A protein surface made of helices and their connecting loops poses a mixed chemical problem: a binder must cover nonpolar side chains while compensating neighbouring polar groups for the water they lose. Here that surface belongs to a DEAD/DEAH box helicase from Mesorhizobium, possibly a single domain of it, and the binder is a nanobody. Every structure and binding outcome described here is computed rather than measured.

Target sequence: MVIAFAGQRWRIASVDDRSKVLEVERHRSGKIPQFDNVMSEPVHDRLSAEMRAVLEGGDIPAYLDAAAADFLGQGREAYLELGLRQTRFLPAGKDTHVLTWRGTEANAVLAFTMVSAGLECAAHEVGVTVLETTPGEAEAVLRQVAERPPDIQSISEFVENLETARFDGMVPERLLRRLWAKARGNIGKEIGAIAGGLFDQRG

Starting nanobody: DVQLVESGGGVVQPGGSLRLSCVASGYIVSKGSSGWYRQAPGKEREKVAHILIWGFIIYADSAKGRFTISRDESKNTVYLQMNSLRPEDTAAYYCRARNALYREDYWGQGTLVTVSS

The predicted pose of the binder on its target:
């Protein structure tokens, strides 16, 4: 499975997970499907890892019907054509797609890390896109992030649209930034590992 | 107001070295990202090297291994040490300082580097 977005920037994402990730956000607390809300961060990381494992595999599970098997074959062909077994850094015009194969929260925090460093960056379901940055430039920054990750509180200074709950407008911005950072304390400690995982032996 | 003043350009033979300086006033270089661009006659301005807010460094491919960017906070100055210069490095070199949080973006006036026999 690969990423696909409405708006079609990626064309390689699973349709079933795209809407769940975008719709799970707290805008409708209490109305989000329970399975989407429970364990969302651990499931998202595992889902991304399983998607990559499925794309790298060669077997076709017996429970797939012919249409699903054909879809899987198309995804595997795209994975190979893009060289994703060998690289996490894909050129896209003047931009670079960086494929972390991590969950939504990890990618969001990594994107804000890049923004805090002064780059334009957006998160997507399997990674981040760094604007007007070549693959070599993106790689160089991410190696440095892996060695010296900024702390999550400092990154929070660069977060826009902090209001994620109904009453966030009643809270001072400085407190919203502290709450944003506090909620991400665990993932914030992994910024170095998220960036460092881009440089494993697969290239 | 903010000023970025470049210096250190000049004429040098191929294989030579130059050190460019960009002194900022009205802007603290460590509070944002800063770096160097260059523009050769008839070409578009291109990135050369940048120091980002957290001290992360980016080099363009044409600069890797030959140029070194650094920042001295006590002098509010950004440097570009250029070694092993080639004729294709001939350009006007511009200092740029940015702070995305406050939407600040400043350019210097440029300093000319000529590499010729």
């Amino acid at each position: 499975m690969v990423i696909a977005f409405a708006g079609q920037r990626w064309r390689i994402a699973s349709v079933d997970d795209r809407s769940k990730v975008l719709e799970v956000e707290r805008h409708r607390s209490g109305k989000i499907p329970q399975f989407d809300n429970v364990m969302s961060e651990p499931v998202h990381d595992r889902l991304s890892a399983e998607m990559r494992a499925v794309l790298e595999g060669g077997d076709i599970p017996a429970y797939l019907d012919a249409a699903a098997a054909d879809f899987l074959g198309q995804g595997r062909e795209a994975y190979l054509e893009l060289g994703l077994r060998q690289t996490r850094f894909l050129p896209a015009g003047k931009d670079t797609h960086v494929l972390t194969w991590r969950g939504t929260e990890a990618n969001a925090v990594l994107a804000f890390t890049m923004v805090s460093a002064g780059l334009e960056c957006a998160a997507h379901e399997v990674g981040v896109t760094v604007l007007e940055t070549t693959p070599g430039e993106a790689e160089a920054v991410l190696r440095q992030v892996a060695e010296r990750p900024p702390d999550i509180q400092s990154i929070s200074e660069f977060v826009e649209n902090l209001e994620t709950a109904r009453f966030d407008g009643m809270v001072p911005e400085r407190l919203l930034r502290r709450l944003w950072a506090k909620a991400r304390g665990n993932i914030g400690k992994e910024i170095g590992a998220i960036a460092g995982g881009l440089f494993d032996q697969r290239g | 107001d903010v000023q970025l003043v470049e210096s250190g350009g000049g004429v040098v033979q191929p294989g030579g070295s130059l050190r460019l300086s960009c002194v900022a006033s009205g802007y603290i270089v460590s509070k944002g990202s800063s770096g160097w661009y260059r523009q050769a006659p008839g070409k578009e301005r291109e990135k050369v090297a940048h120091i980002l807010i957290w001290g992360f460094i980016i080099y363009a491919d044409s600069a890797k291994g030959r140029f070194t960017i650094s920042r001295d906070e006590s002098k509010n100055t950004v440097y570009l040490q250029m070694n092993s210069l080639r004729p294709e490095d001939t350009a006007a070199y511009y200092c740029r300082a940015r702070n995305a949080l406050y939407r600040e973006d400043y350019w210097g006036q440029g300093t000319l580097v000529t590499v010729s026999s």

Numbering is sequential along each chain, not by an antibody scheme. At the start, the binder's CDR2 makes most of the contact. Its Leu52 packs against target Ala117 and Leu119, and its Ile58 against target Glu137 and Val141, while Ile53, Trp54 and Ile57 form hydrogen bonds through their backbones. Framework Lys47 forms a salt bridge with target Glu137, and CDR3 Leu101 rests on target Phe158. Each mutant is compared with its parent, the best design so far.

Under W54Y/F56Y, the interface is predicted to become much stronger. Binder Tyr54 keeps the tryptophan's hydrogen bond to the target's Ser116 side chain, but gives up the bond to that residue's backbone and the packing against Ser154. Binder Tyr56 still lies against target Ala117, Gln144, Val145 and Arg148, trading contact with Pro150 for a hydrogen bond to the Arg148 backbone. The new hydroxyl may anchor the ring, although neither substitution is tested alone. This mutant becomes the parent.

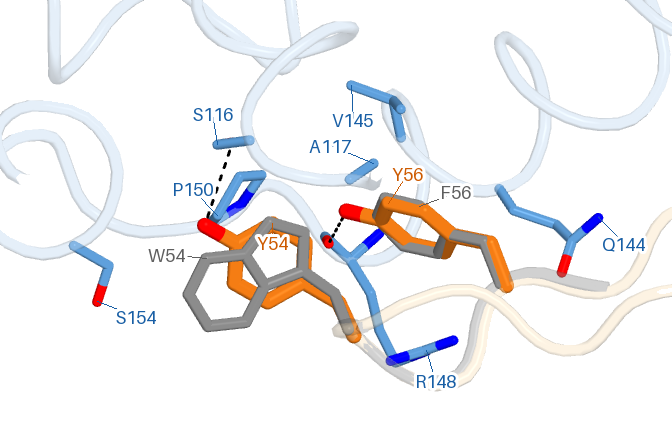
W54Y/F56Y, with old side chains in gray, new ones in orange, and target residues including Ser116, Arg148 and Pro150 in blue. These views use one predicted model apiece and draw its polar contacts as dashes; some don't hold up in repeat predictions, and the text doesn't count them.

For L52P/Y56H, predicted affinity falls sharply, and no reliable complex emerges. The parent's Leu52 covers target Ala117, Leu119 and Val141. Proline could shrink that contact and distort the backbone, while histidine offers a smaller, more polar ring at 56.

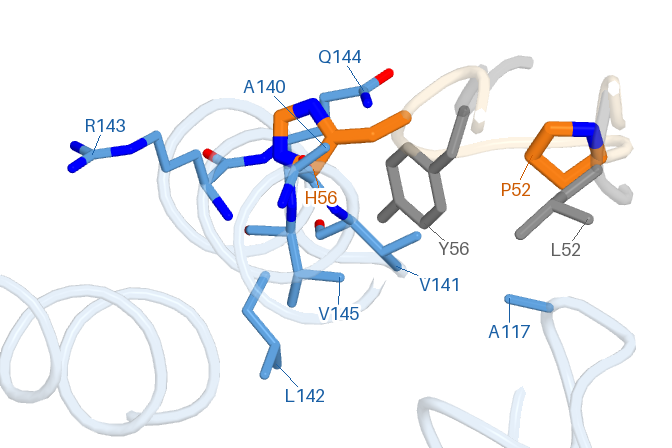
L52P/Y56H laid onto the parent's pose, near target Ala117, Val141 and Gln144.

Y54I/Y56E/L101Y greatly lowers computed affinity, leaving the binder without a dependable placement. Both CDR2 tyrosines go, and glutamate would bring charge against target Ala117 and Val145, a plausible penalty. The effect of enlarging binder Leu101 beside target Phe158 cannot be separated from these.

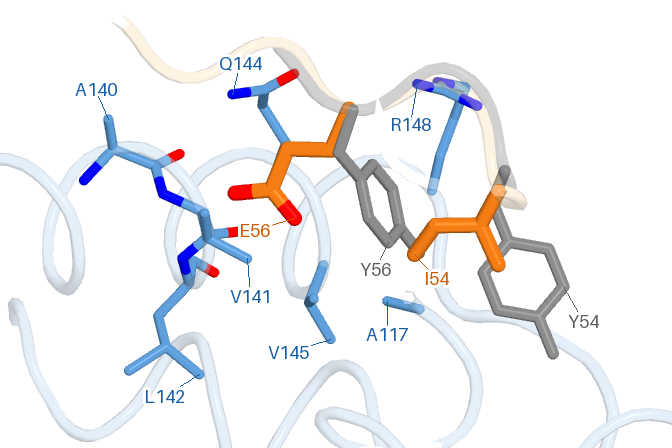
Y54I/Y56E laid onto the parent's pose, near target Ala117, Val145 and Arg148.

The mutant I53W/G55S/Y56L is classified by prediction as strongly affinity-reducing. Its binding geometry is unresolved. Tryptophan may crowd the backbone pairing with target Ala117, serine may restrict the loop, and leucine cannot reproduce the hydrogen bond from Tyr56 to target Arg148.

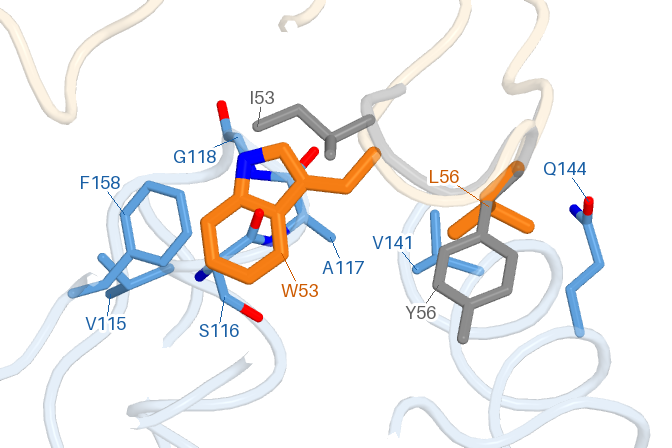
I53W/Y56L laid onto the parent's pose, near target Ala117, Gln144 and Phe158.

Grafting Y54S/Y59R onto the parent is expected to loosen its grip considerably. No convincing complex forms. Serine retains a hydroxyl but lacks the ring that covers target Ser116, Ala117 and Pro150. Binder Tyr59 only grazes target Glu137, which makes position 54 the likelier cause without proving it.

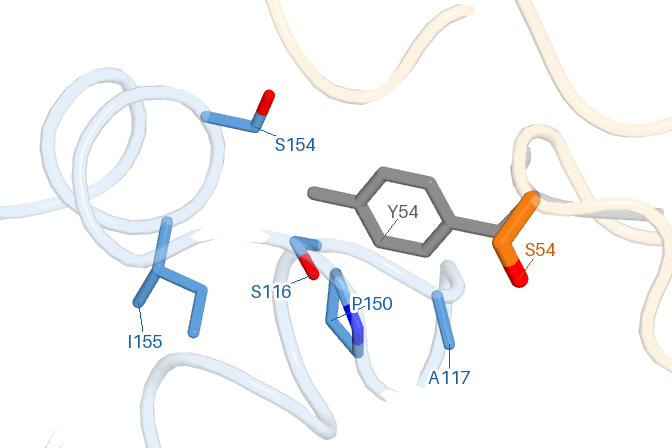
Y54S beside target Ser116, Ala117 and Pro150.

Under I53N/Y102R, the modelled interface becomes stronger. Binder Asn53 preserves the isoleucine's packing and backbone pairing with target Ala117 and adds a hydrogen bond to the Ser116 backbone. Position 102 makes no lasting contact before or after, so an amide satisfying a main-chain polar group is the more plausible explanation. Both substitutions are carried forward.

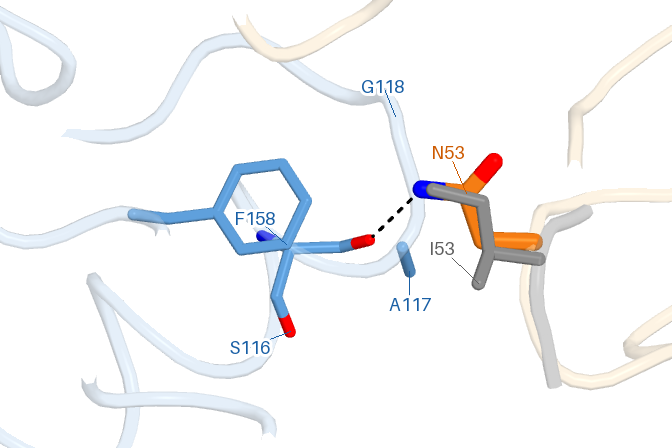
I53N beside target Ser116, Ala117, Gly118 and Phe158.

For S33T/Y56F/R102D, predicted affinity stays about level. Binder Phe56 loses the hydrogen bond to target Arg148 but regains Pro150, and binder Thr33 packs against target Gly118, where serine only brushed Ala117. Position 102 remains out of contact. The Tyr56 hydroxyl thus seems dispensable here, perhaps because new packing compensates. The parent is retained.

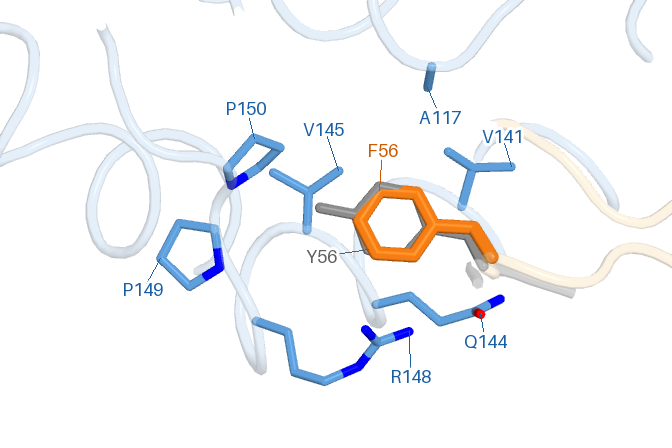
Y56F beside target Ala117, Gln144, Arg148 and Pro150.

R98T/R103K keeps computed affinity essentially unchanged. Threonine gives up the faint contact of binder Arg98 with target Gly118 and Glu120, and neither residue at 103 engages the target steadily. Little is at stake at the interface, and the parent stands.

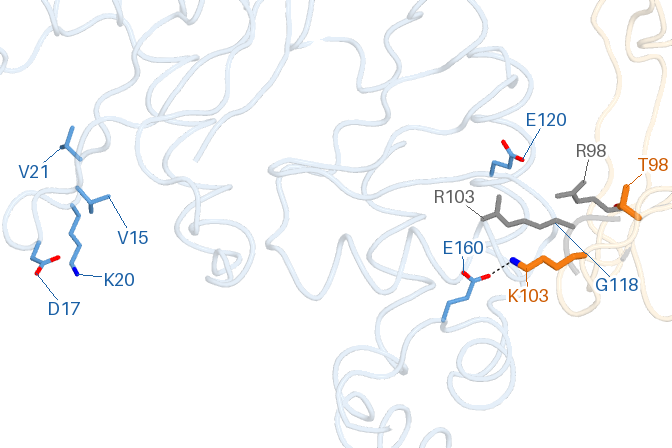
R98T/R103K with target Asp17, Gly118 and Glu120.

The mutant N53S/I58E is predicted to be strongly affinity-reducing. It finds no trustworthy binding mode. Serine may be too short to reach the target's Ser116 backbone, while glutamate would replace nonpolar packing on target Val141 with a negative charge near Glu137.

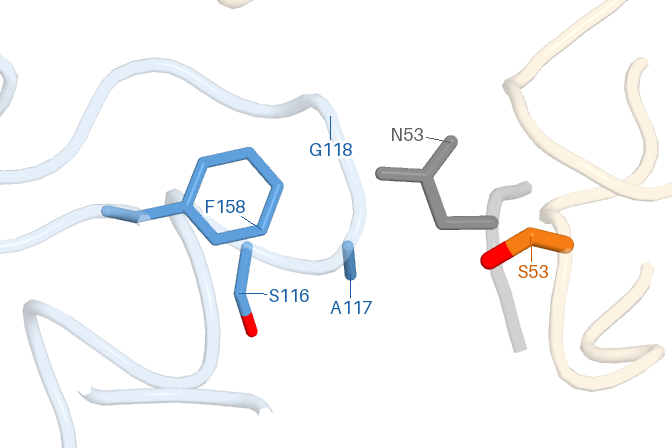
N53S laid onto the parent's pose, near target Ser116 and Ala117.

Introducing L52R/R103H greatly loosens the modelled grip, and the pose becomes uncertain. Binder Arg103 has no steady contact to lose, so suspicion falls on position 52, where a long, charged side chain would meet the target's nonpolar Ala117, Leu119 and Val141.

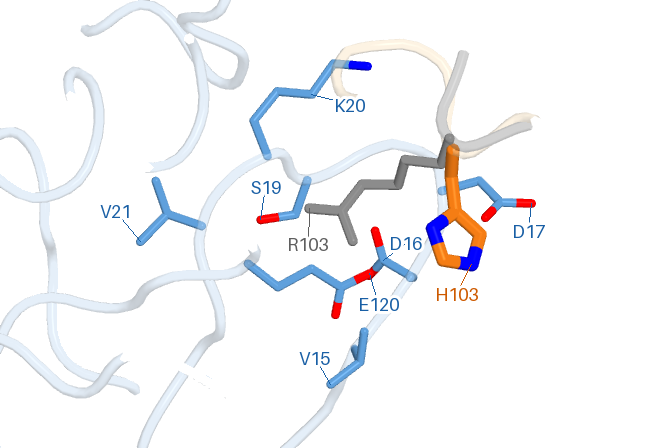
R103H laid onto the parent's pose, with target Asp17, Lys20 and Glu120.

Under S33V/G55L/I57L, the interface is predicted to become stronger. The direct contacts hardly explain why. Binder Val33 only skims target Ala117 and Gly118, Leu55 stays as marginal as glycine beside target Gln144 and Arg148, and Leu57 keeps the backbone hydrogen bond to Gln144. Elsewhere, binder Arg98 gains a hydrogen bond to the Gly118 backbone and binder Leu52 leaves Ala117, suggesting a small resettling. This mutant becomes the parent.

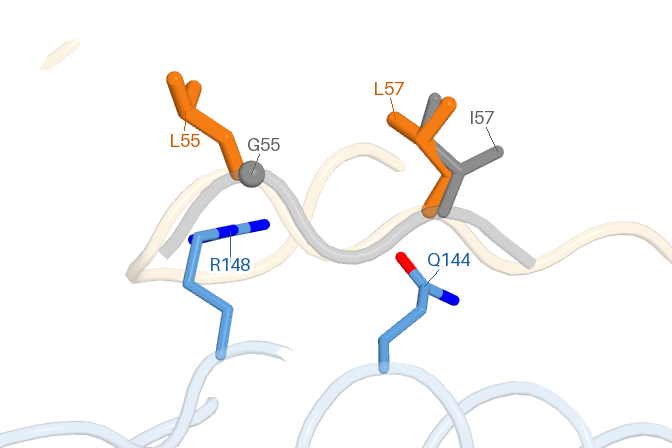
G55L/I57L beside target Gln144 and Arg148.

For Y56F/R98L, computed affinity falls steeply. The binder adopts a different pose, with its Phe56 against target Glu120 and its Leu98 against target Phe158, and their hydrogen bonds to the Arg148 and Gly118 backbones disappear. Since Y56F is tolerated in an earlier mutant, as is threonine at 98, the combined loss or the changed parent may be responsible.

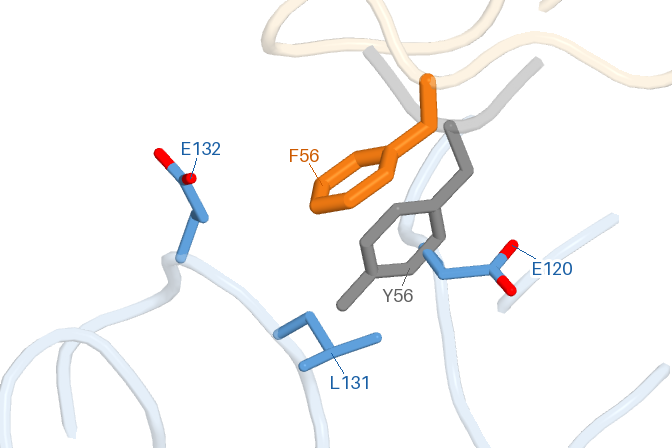
Y56F with the parent laid onto the new pose, near target Glu120, Leu131 and Glu132.

Y56H/L57G/I58V markedly lowers predicted affinity, and no well-defined complex results. Histidine may not span the distance to the target's Arg148 backbone, glycine could slacken the segment bonded to Gln144, and valine offers less surface to Glu137 and Val141.

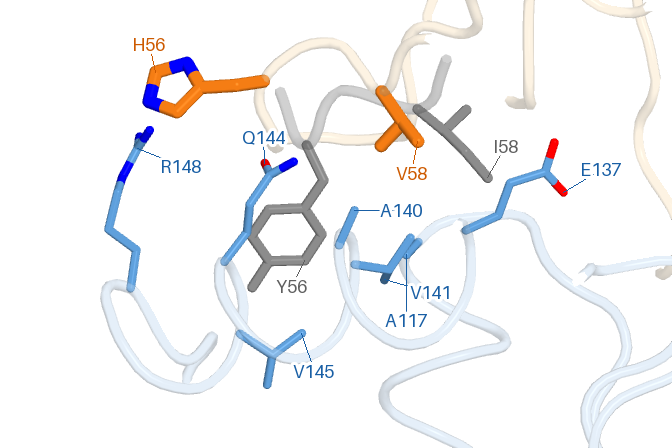
Y56H/I58V beside target Glu137, Val141, Gln144 and Arg148.

The mutant L52I/L57Q is classified computationally as strongly affinity-reducing. With no reliable pose, the cause is unclear. Isoleucine branches closer to the backbone than leucine and may fit target Leu119 and Val141 poorly. Glutamine could in principle keep the backbone bond to target Gln144, but may alter the loop's conformation.

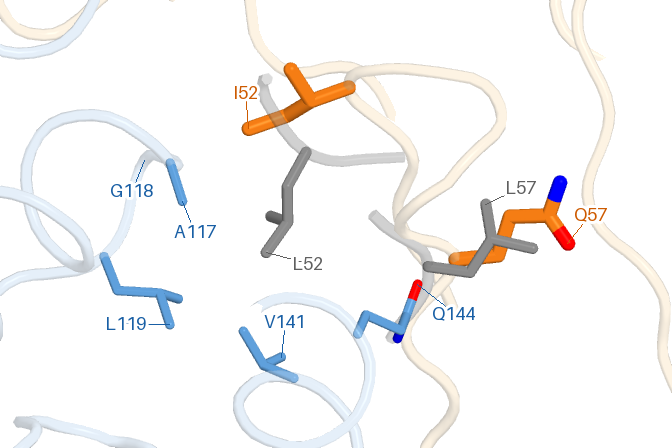
L52I/L57Q laid onto the parent's pose, near target Leu119, Val141 and Gln144.

Grafting L52I/Y54F/Y56V onto the parent is expected to loosen its grip severely. The binder cannot be placed with confidence. Besides reshaping position 52, the mutant removes the hydroxyl that bonds to target Ser116 and the ring that covers Gln144 and Val145. Hydrophobicity alone appears insufficient.

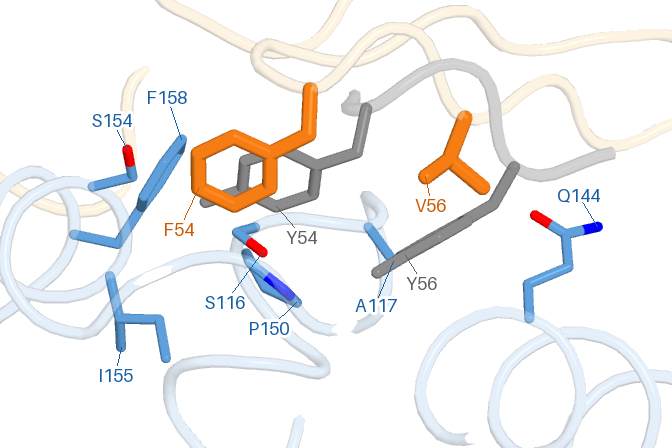
Y54F/Y56V beside target Ser116, Ala117, Gln144 and Pro150.

Under N53K/Y54K, the modelled interface becomes much weaker. The lysines keep their backbone hydrogen bonds to target Ala117 and Arg148, but neither bonds to Ser116, and position 54 loses Ala117 and Ser154. Binder Arg98 also releases target Gly118, and Leu101 leaves target Glu157. Added packing by binder Val33, Leu52, Lys53 and Tyr56 apparently cannot compensate.

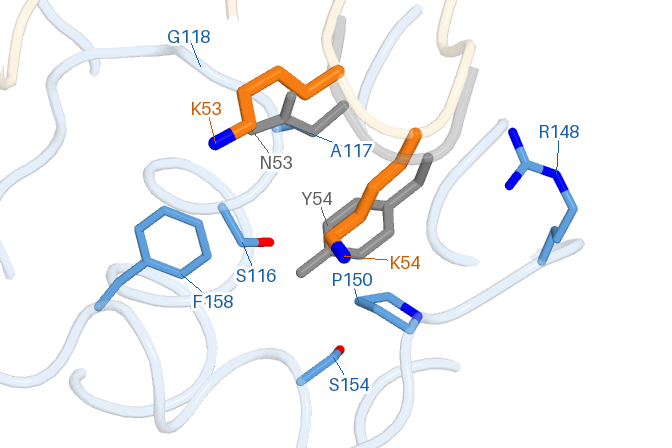
N53K/Y54K beside target Ser116, Ala117, Pro150 and Ser154.

For L52D/Y56L, predicted affinity falls far below the parent's, with no credible binding geometry. Aspartate would bury a carboxylate against target Leu119 and Val141, and leucine at 56 lacks both the flat ring and the hydroxyl. Either could account for the loss.

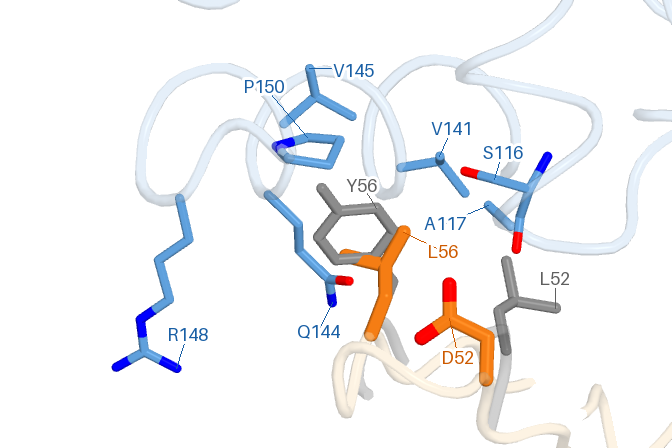
L52D/Y56L beside target Ala117, Val141, Val145 and Arg148.

I58F/R103L lowers computed affinity substantially and leaves the pose undetermined. Binder Ile58 fits against target Glu137 and Val141, where a rigid phenyl ring may be too large. An indirect effect of position 103 cannot be excluded.

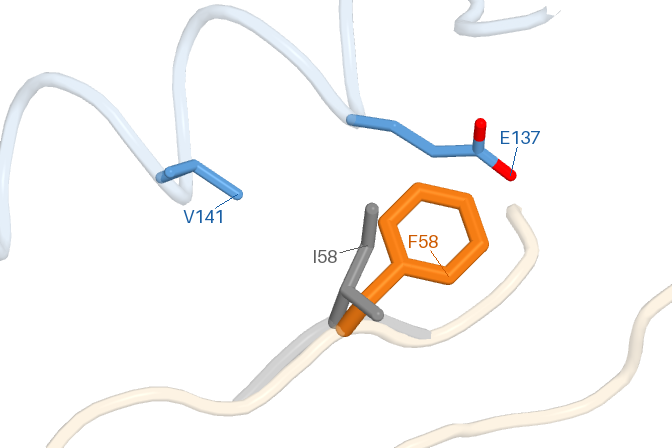
I58F laid onto the parent's pose, near target Glu137 and Val141.

The best design overall carries S33V/I53N/W54Y/G55L/F56Y/I57L/Y102R. Its interface is modelled with confidence, and it is predicted to bind far better than the starting nanobody.

Final sequence: DVQLVESGGGVVQPGGSLRLSCVASGYIVSKGVSGWYRQAPGKEREKVAHILNYLYLIYADSAKGRFTISRDESKNTVYLQMNSLRPEDTAAYYCRARNALRREDYWGQGTLVTVSS

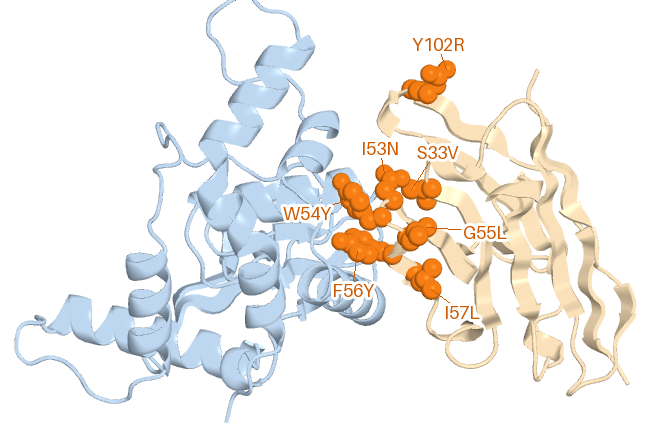
The final complex, with the target pale blue, the binder pale orange and side chains that differ from the start as orange spheres.

The predictions favor a binder whose CDR2 combines fitted packing with hydrogen bonds to the target's main chain. They favor asparagine at 53 and tyrosine at 54 to engage target Ser116 and Ala117, and an aromatic ring at 56 over target Gln144, Val145 and Arg148, where tyrosine serves and phenylalanine is tolerated in some settings. Leucine at 52 and isoleucine at 58 suit the nonpolar surface around target Val141. Binder Lys47, the Leu57 backbone, Arg98 and Leu101 supply supporting contacts, and Val33, Leu55 and Leu57 are favored as a group, while position 102 accepts varied chemistry. Although the substitutions are tested only in combination, the predictions disfavor charge at 52, 53, 54, 56 and 58, loss of the rings at 54 and 56, and even modest changes of shape at 52 and 58.